The target was the putative ankyrin repeat protein RF_1158 from Rickettsia felis. Its site was a largely helical surface, where methionines, leucines and phenylalanines lay among polar side chains, bordered by loops.

Target sequence: MNDPKQIEKLYKLIAAGEGFNPNSPLGSMMVETQALTKKFAVISFFGAVEKRELDMIKTFVEKGEIDINVKNLVPQGLILTRPTTALGIAIAQGNSEEVIKYLLANGADPKLAFDDFKKSANIDGINQLIKIAPDMIACRKKYMNLNN

Starting binder, a helical minibinder of 94 residues: NLKKKFKKIFGKQGVTAAQLVQLYQYLQQAVEYLKNSGDSKDIKRVVKKLEKAIKKLKKVLEEPDEDDFEDFLKDYKKLLKDLKKLYKIFFGLN

The two are predicted to dock like this:
Amino acid sequence: MNDPKQIEKLYKLIAAGEGFNPNSPLGSMMVETQALTKKFAVISFFGAVEKRELDMIKTFVEKGEIDINVKNLVPQGLILTRPTTALGIAIAQGNSEEVIKYLLANGADPKLAFDDFKKSANIDGINQLIKIAPDMIACRKKYMNLNN
Amino acid sequence: NLKKKFKKIFGKQGVTAAQLVQLYQYLQQAVEYLKNSGDSKDIKRVVKKLEKAIKKLKKVLEEPDEDDFEDFLKDYKKLLKDLKKLYKIFFGLN
Repeated sequence: MNDPKQIEKLYKLIAAGEGFNPNSPLGSMMVETQALTKKFAVISFFGAVEKRELDMIKTFVEKGEIDINVKNLVPQGLILTRPTTALGIAIAQGNSEEVIKYLLANGADPKLAFDDFKKSANIDGINQLIKIAPDMIACRKKYMNLNN
Repeated sequence: NLKKKFKKIFGKQGVTAAQLVQLYQYLQQAVEYLKNSGDSKDIKRVVKKLEKAIKKLKKVLEEPDEDDFEDFLKDYKKLLKDLKKLYKIFFGLN
């Protein structure tokens, strides 16, 4: 009985009909633990993107526990110039085309990356984004017109 | 059976079998995510503490005992403080 899924199945059968009590001291600590674990998931996801680890990126996406468009608001580094989403970071740091296309195929919103590149005046990032997400051509035209 | 034994030992703590199974899952998820977040000494130290607490909780789930449960709770309280501190380090909020 060392398989975590087997332990879970066993205790679901035993605990059928028992409710979660968030008001107990343990229940309060469990709510905090779940919240922190979700926050660590986000940090780990961005770590996988930064390390260009496609298999790990796929694991996070397939579990469905991460919003692929989650913003990395960690205050380390140059926040004003850094993209806030996985797609923007992947483009800016030169992740493989395979990684970038995987993110797009799984719902990464290129508009969010575009907005970050616009905010930081990253023209190379915009041009790289358009190669993979041509729908952003209209956004670049609008951006160029405003700056004329 | 495990349900009756659990209720007898842990009922006065407001603890259910479902809660402890859920906690076991959360702690295992935290280990996985922290191992993938980086290789710092702080992360490794917290992962070791998580794995120790998970082992103690597994023992309680397999053979409920009030003293073993209190021993787990002692570790878990310290661990939760360490998890909060580690998160603040990631956010630079020390």

All structures and outcomes here came from comparing predicted complexes, and none was measured.

The binder leaned mainly on its second and fourth helices. From helix 2, Y33 lay against target T37, F40, A41 and F60. From helix 4, Y76 covered target L26 and M29, while Y87 and F90 met target F40 and I43.

The first step combined A30I and Y76M, and the predicted effect on binding was neutral. In helix 2, the larger I30 reached target F40 as well as T37. M76 stayed against target M29 and T33 but lacked the tyrosine's hydrogen bonds to them and its contact with L26. A gain may have offset a loss, and the starting design remained the incumbent.

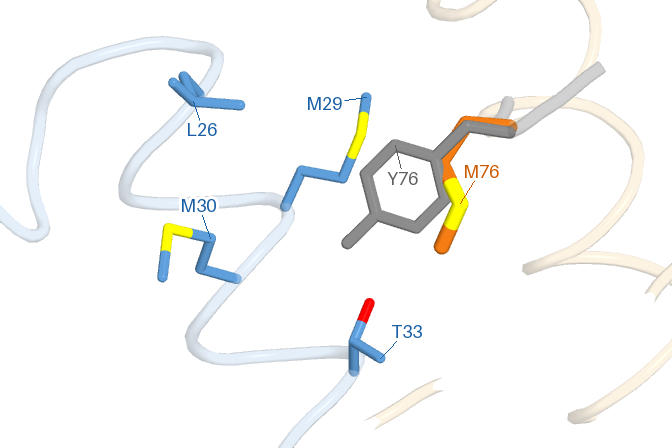
Y76M beside target L26, M29, M30 and T33, with the old side chain gray, the new one orange and target residues blue. Each close-up shows one of several predicted models, with close polar atoms joined by dashes; the text goes by what most predictions agree on, which may be fewer bonds.

Q19S, L23K and Q29W, all in helix 2, were together computed to be neutral for binding. The short S19 gave up target M30, while K23 kept that contact, reached F20 and hydrogen-bonded to Q34. W29 lay against target K63 and E65, but the loop before helix 2 lost its hold on target L26 and E18. Nothing was kept.

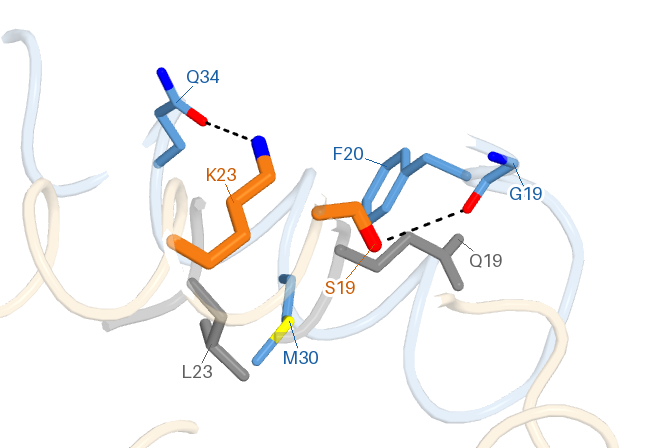
Q19S and L23K near target G19, F20, M30 and Q34, with the old binder laid onto the new pose.

In the variant with S37Y, G38E and L61F, predicted recognition of the target was better. At the end of helix 2, where serine had only grazed the surface, Y37 rested on target I43 and S44 and made a backbone hydrogen bond to K51. In helix 3, F61 engaged target I7 and L10, whereas the loop residue E38 found no steady partner. The two rings plausibly filled underused space, though neither was tested alone. This became the incumbent.

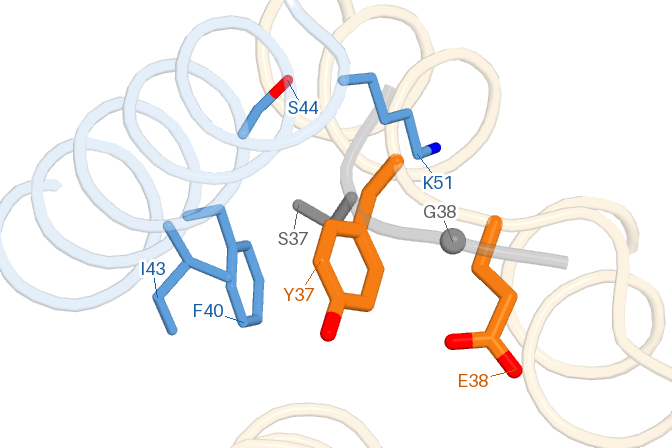
S37Y and G38E with target F40, I43, S44 and K51.

The next step, Q19D, Q22N and Q29L, had a negative effect on modelled binding and was set aside. D19 lost the glutamine's hydrogen bond to the backbone of target G19, N22 fell away from target F20, and L29 met target M1 as the pose shifted. The shorter side chains may have served this target loop less well.

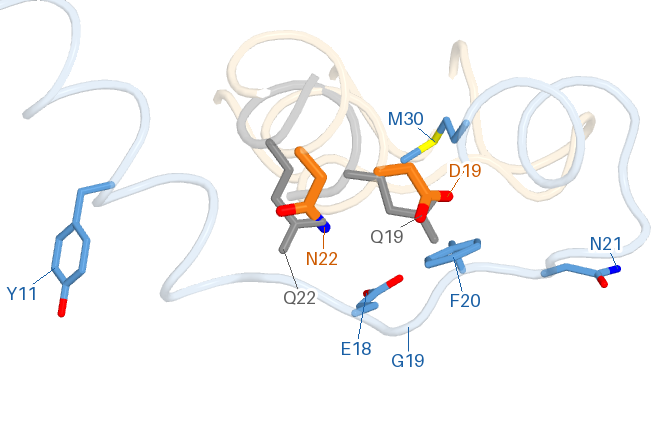
Q19D and Q22N with target E18, G19, F20, N21 and M30.

Y76T with F91I was predicted to be strongly unfavorable for binding. In the incumbent, Y76 covered target L26 and M29 and hydrogen-bonded to T33 and the M29 backbone, while F91, further along helix 4, touched target I43. The variant could not be placed reliably, so its contacts were unknown. Both replacements were smaller and beta-branched, which could have cost reach and helix stability.

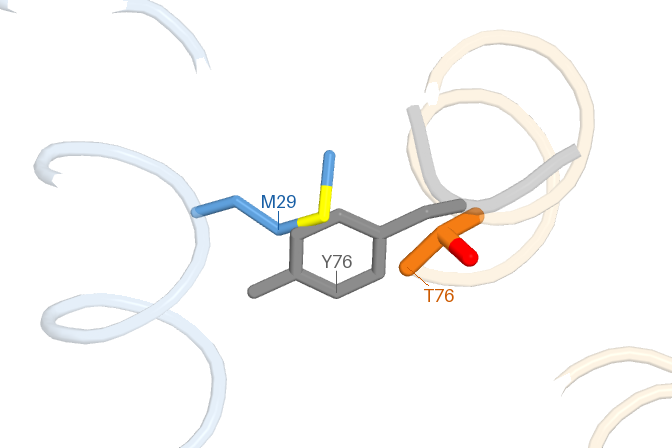
Y76T beside target M29, with the old binder laid onto the new pose.

With Q19E, Q22R and L93E, computed recognition was poorer. E19 and R22 both kept contact with target F20, but near the binder's C terminus, E93 abandoned the leucine's contact with target P75, and the pose moved. A carboxylate is a poor partner for a proline ring, although the loss could not be assigned to that replacement alone.

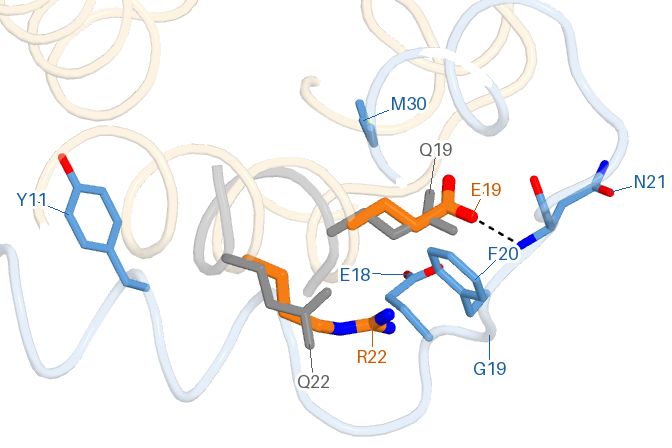
Q19E and Q22R with target E18, G19, F20, N21 and M30.

The predicted effect of V15W, Q29L and Y33L was strongly negative, and no dependable pose emerged. In the incumbent, V15 sat on target L26 and M30, Q29 hardly met the target, and Y33 spanned target T37, F40, A41 and F60 while hydrogen-bonding to E65. Leucine could supply neither that span nor the hydroxyl, and tryptophan may also have crowded the binder's loop.

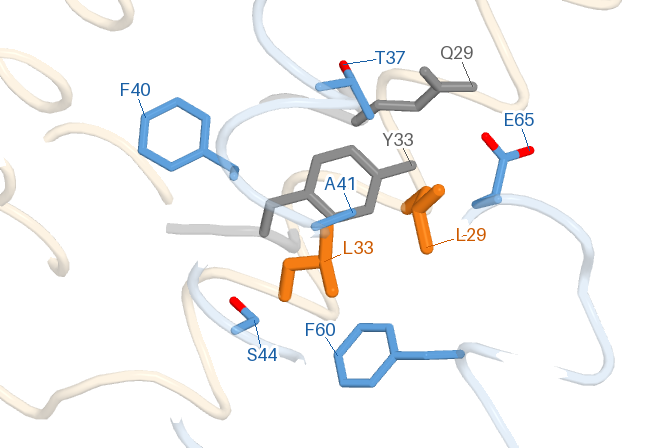
Y33L and Q29L with target T37, F40, A41, S44, F60 and E65.

G11K, V21I and L80H were modelled as unfavorable for binding. Position 11 in helix 1 stayed off the target, I21 added target L10 to its contact with Y11, and H80 kept target M29 and E32 while gaining a hydrogen bond to the latter. These local gains did not explain the decline, though elsewhere binder L20 lost target M30.

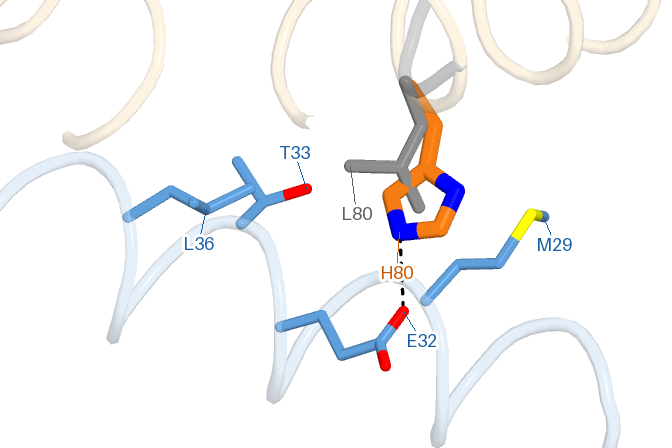
L80H with target M29, E32, T33 and L36.

In the Q13R and L27F variant, predicted recognition was probably poorer. F27 in helix 2 settled against target T33, which leucine had only brushed. In helix 1, however, R13 left target L26 and scarcely reached S24, perhaps because a charge suited that nonpolar spot less well. The incumbent stood.

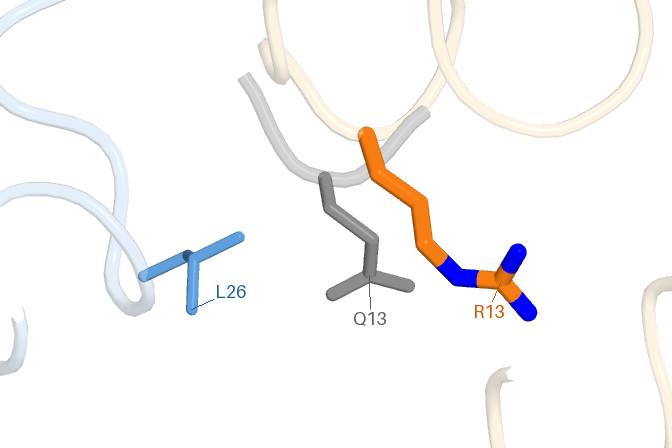
Q13R beside target L26.

The computed effect of K3L, Q19R and F69E on binding was negative. R19 left target G19 and F20 for a hydrogen bond to Q34 and a salt bridge with E65. E69 in helix 4 met target L13, and position 3 still had no stable contact. The binder had adopted a different pose, so the salt bridge belonged to another arrangement and was no simple addition to the old interface.

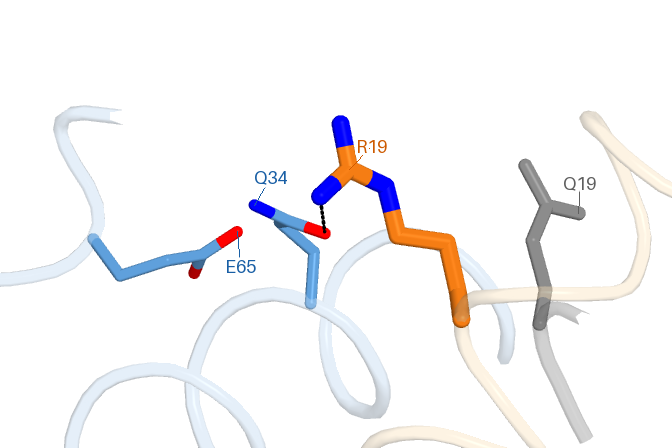
Q19R with target Q34 and E65, the old binder laid onto the new pose.

Q13L with F91M was predicted to be neutral for binding. L13 lost the glutamine's contact with target L26, and M91 met target L73 where phenylalanine had met I43. The pose shifted, bringing binder L2 and K3 onto target I14. This looked like an even exchange, and the pair was not retained.

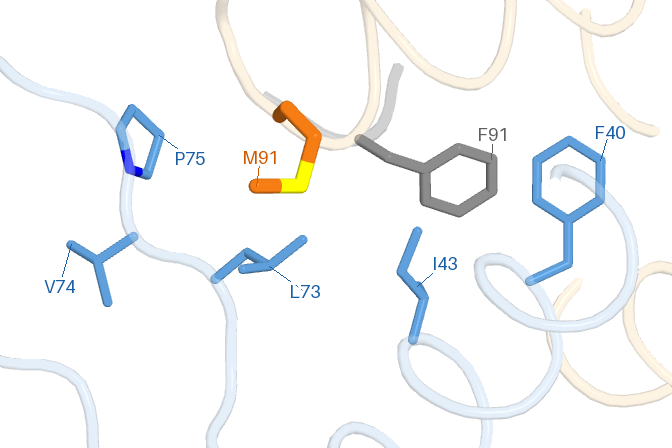
F91M with target F40, I43, L73, V74 and P75.

In the variant carrying Y26D, Q29L and F91M, modelled recognition was better. D26 in helix 2 kept contact with target Q34 and a backbone hydrogen bond to T37, but lost F20 and the hydrogen bond to Q34. L29 remained peripheral, while the flexible M91 lay on target V74 and P75. Methionine may have suited that nonpolar loop, but it had brought no net gain alongside Q13L, and the contacts did not single out a cause. All three entered the incumbent.

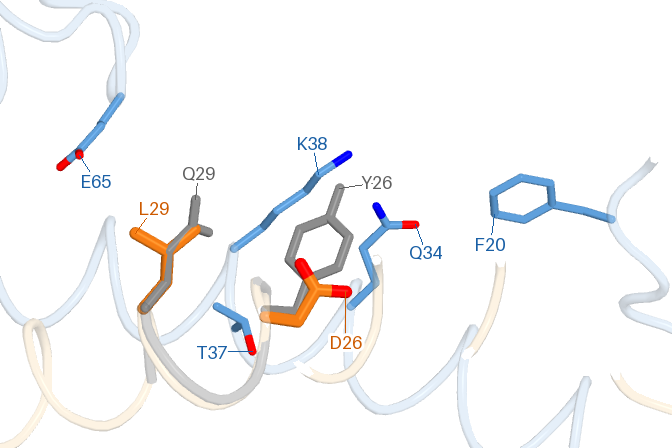
Y26D and Q29L with target F20, Q34, T37, K38 and E65.

The expected effect of F6I, V15I and Q19E on binding was neutral. I6 in helix 1 still touched target L10 and I14, and I15 still touched L26 and M30, so these hydrophobic replacements preserved their partners. E19 stayed on target F20, its hydrogen bond moving from the backbone of N21 to that of F20. The incumbent was unchanged.

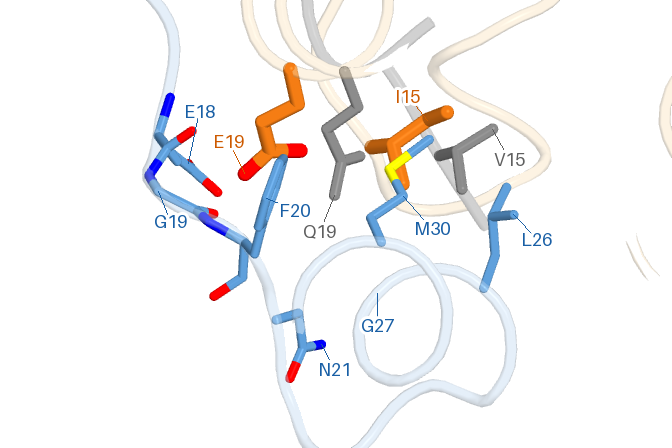
Q19E and V15I with target E18, G19, F20, N21, L26 and M30.

Y37I with E38G was predicted to be slightly favorable for binding. I37 surrendered target G47 and the backbone hydrogen bond to K51, but kept I43 and S44 and gained F40. The compact hydrophobic side chain may have fitted this patch more closely, while restoring G38 removed a glutamate that had hardly engaged the target. Both were carried forward.

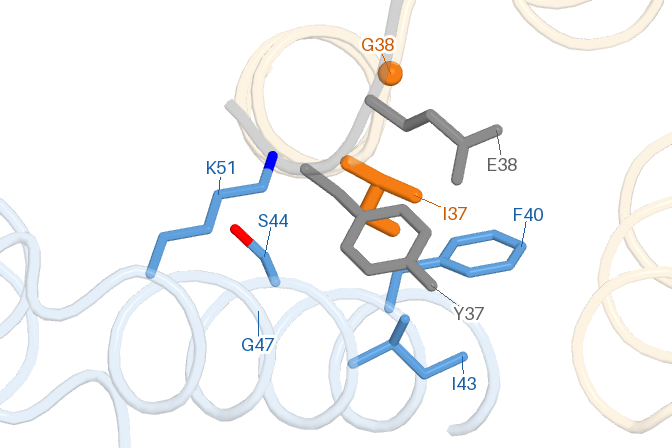
Y37I and E38G with target F40, I43, S44, G47 and K51.

With G14T, V15Q and F90Y, computed recognition was intact but no better. In the binder's loop, T14 contacted target N21 and hydrogen-bonded to S24, while Q15 kept target L26 and lost M30. In helix 4, Y90 held target I43 but lost F40. The polar gain seemed to balance the lost hydrophobic packing, and the incumbent stayed.

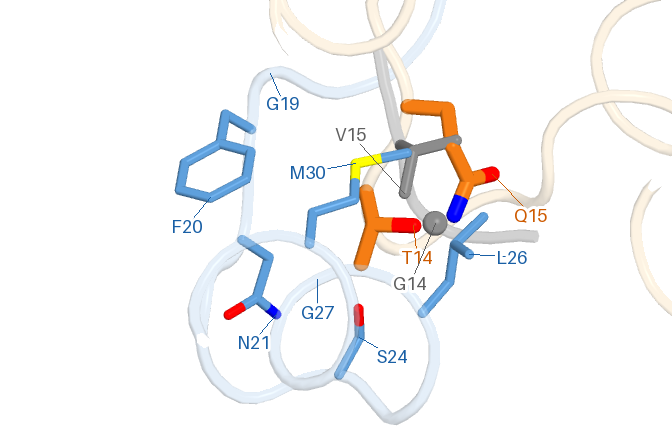
G14T and V15Q near target N21, S24, L26 and M30, with the old binder laid onto the new pose.

The predicted effect of Y33Q, N36Y and Y87Q was negative. Q33 retained target T37, F40 and A41 but no longer reached F60 or E65, and Q87 lost target I43. Y36 kept target M56 and added hydrogen bonds to K51 and E53, apparently too little to repay the removal of two aromatic rings around target F40. These replacements were dropped.

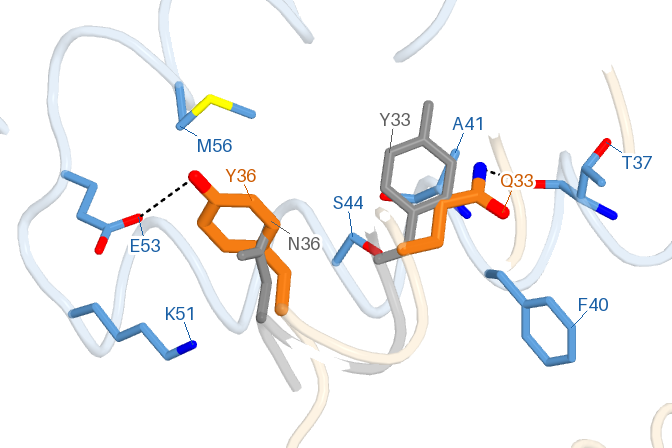
Y33Q and N36Y with target T37, F40, A41, S44, K51, E53 and M56.

The best design overall was the incumbent left by the Y37I and E38G step. It differed from the start by Y26D, Q29L, S37I, L61F and F91M, and it was predicted to bind far better, with a confidently modelled interface.

Final sequence: NLKKKFKKIFGKQGVTAAQLVQLYQDLQLAVEYLKNIGDSKDIKRVVKKLEKAIKKLKKVFEEPDEDDFEDFLKDYKKLLKDLKKLYKIFMGLN

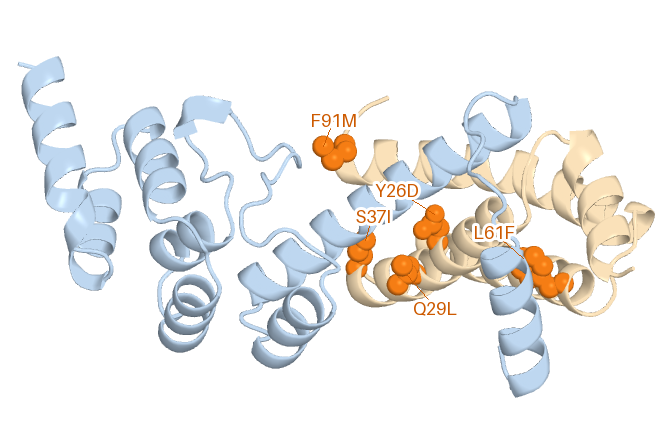
The whole final complex, with the target pale blue, the binder pale orange and side chains that differ from the start as orange spheres.

The predictions favored a binder that surrounded target F40 and I43 with aromatic and aliphatic side chains: tyrosines at 33 and 87, supported by L34, L83, F90 and a substantial residue at 37, where isoleucine with G38 had a slight edge. Over target L26, M29 and T33, they favored a long side chain at binder position 76, with tyrosine providing both packing and hydrogen bonds, and methionine tolerated alongside A30I. Nearby, binder L80 and K84 met target E32, the lysine through a salt bridge. At the margins, F61 against target L10 and M91 against the loop around target V74 belonged to improved designs, though neither was isolated.

Binder position 19 accepted serine or glutamate in some combinations, but no variant that replaced its glutamine came out ahead. The combinations to avoid most were those placing threonine at 76 with isoleucine at 91, or leucine at 33 with tryptophan at 15. More generally, the predictions favored preserving hydrophobic coverage, and new hydrogen bonds or salt bridges were no assurance of a better design.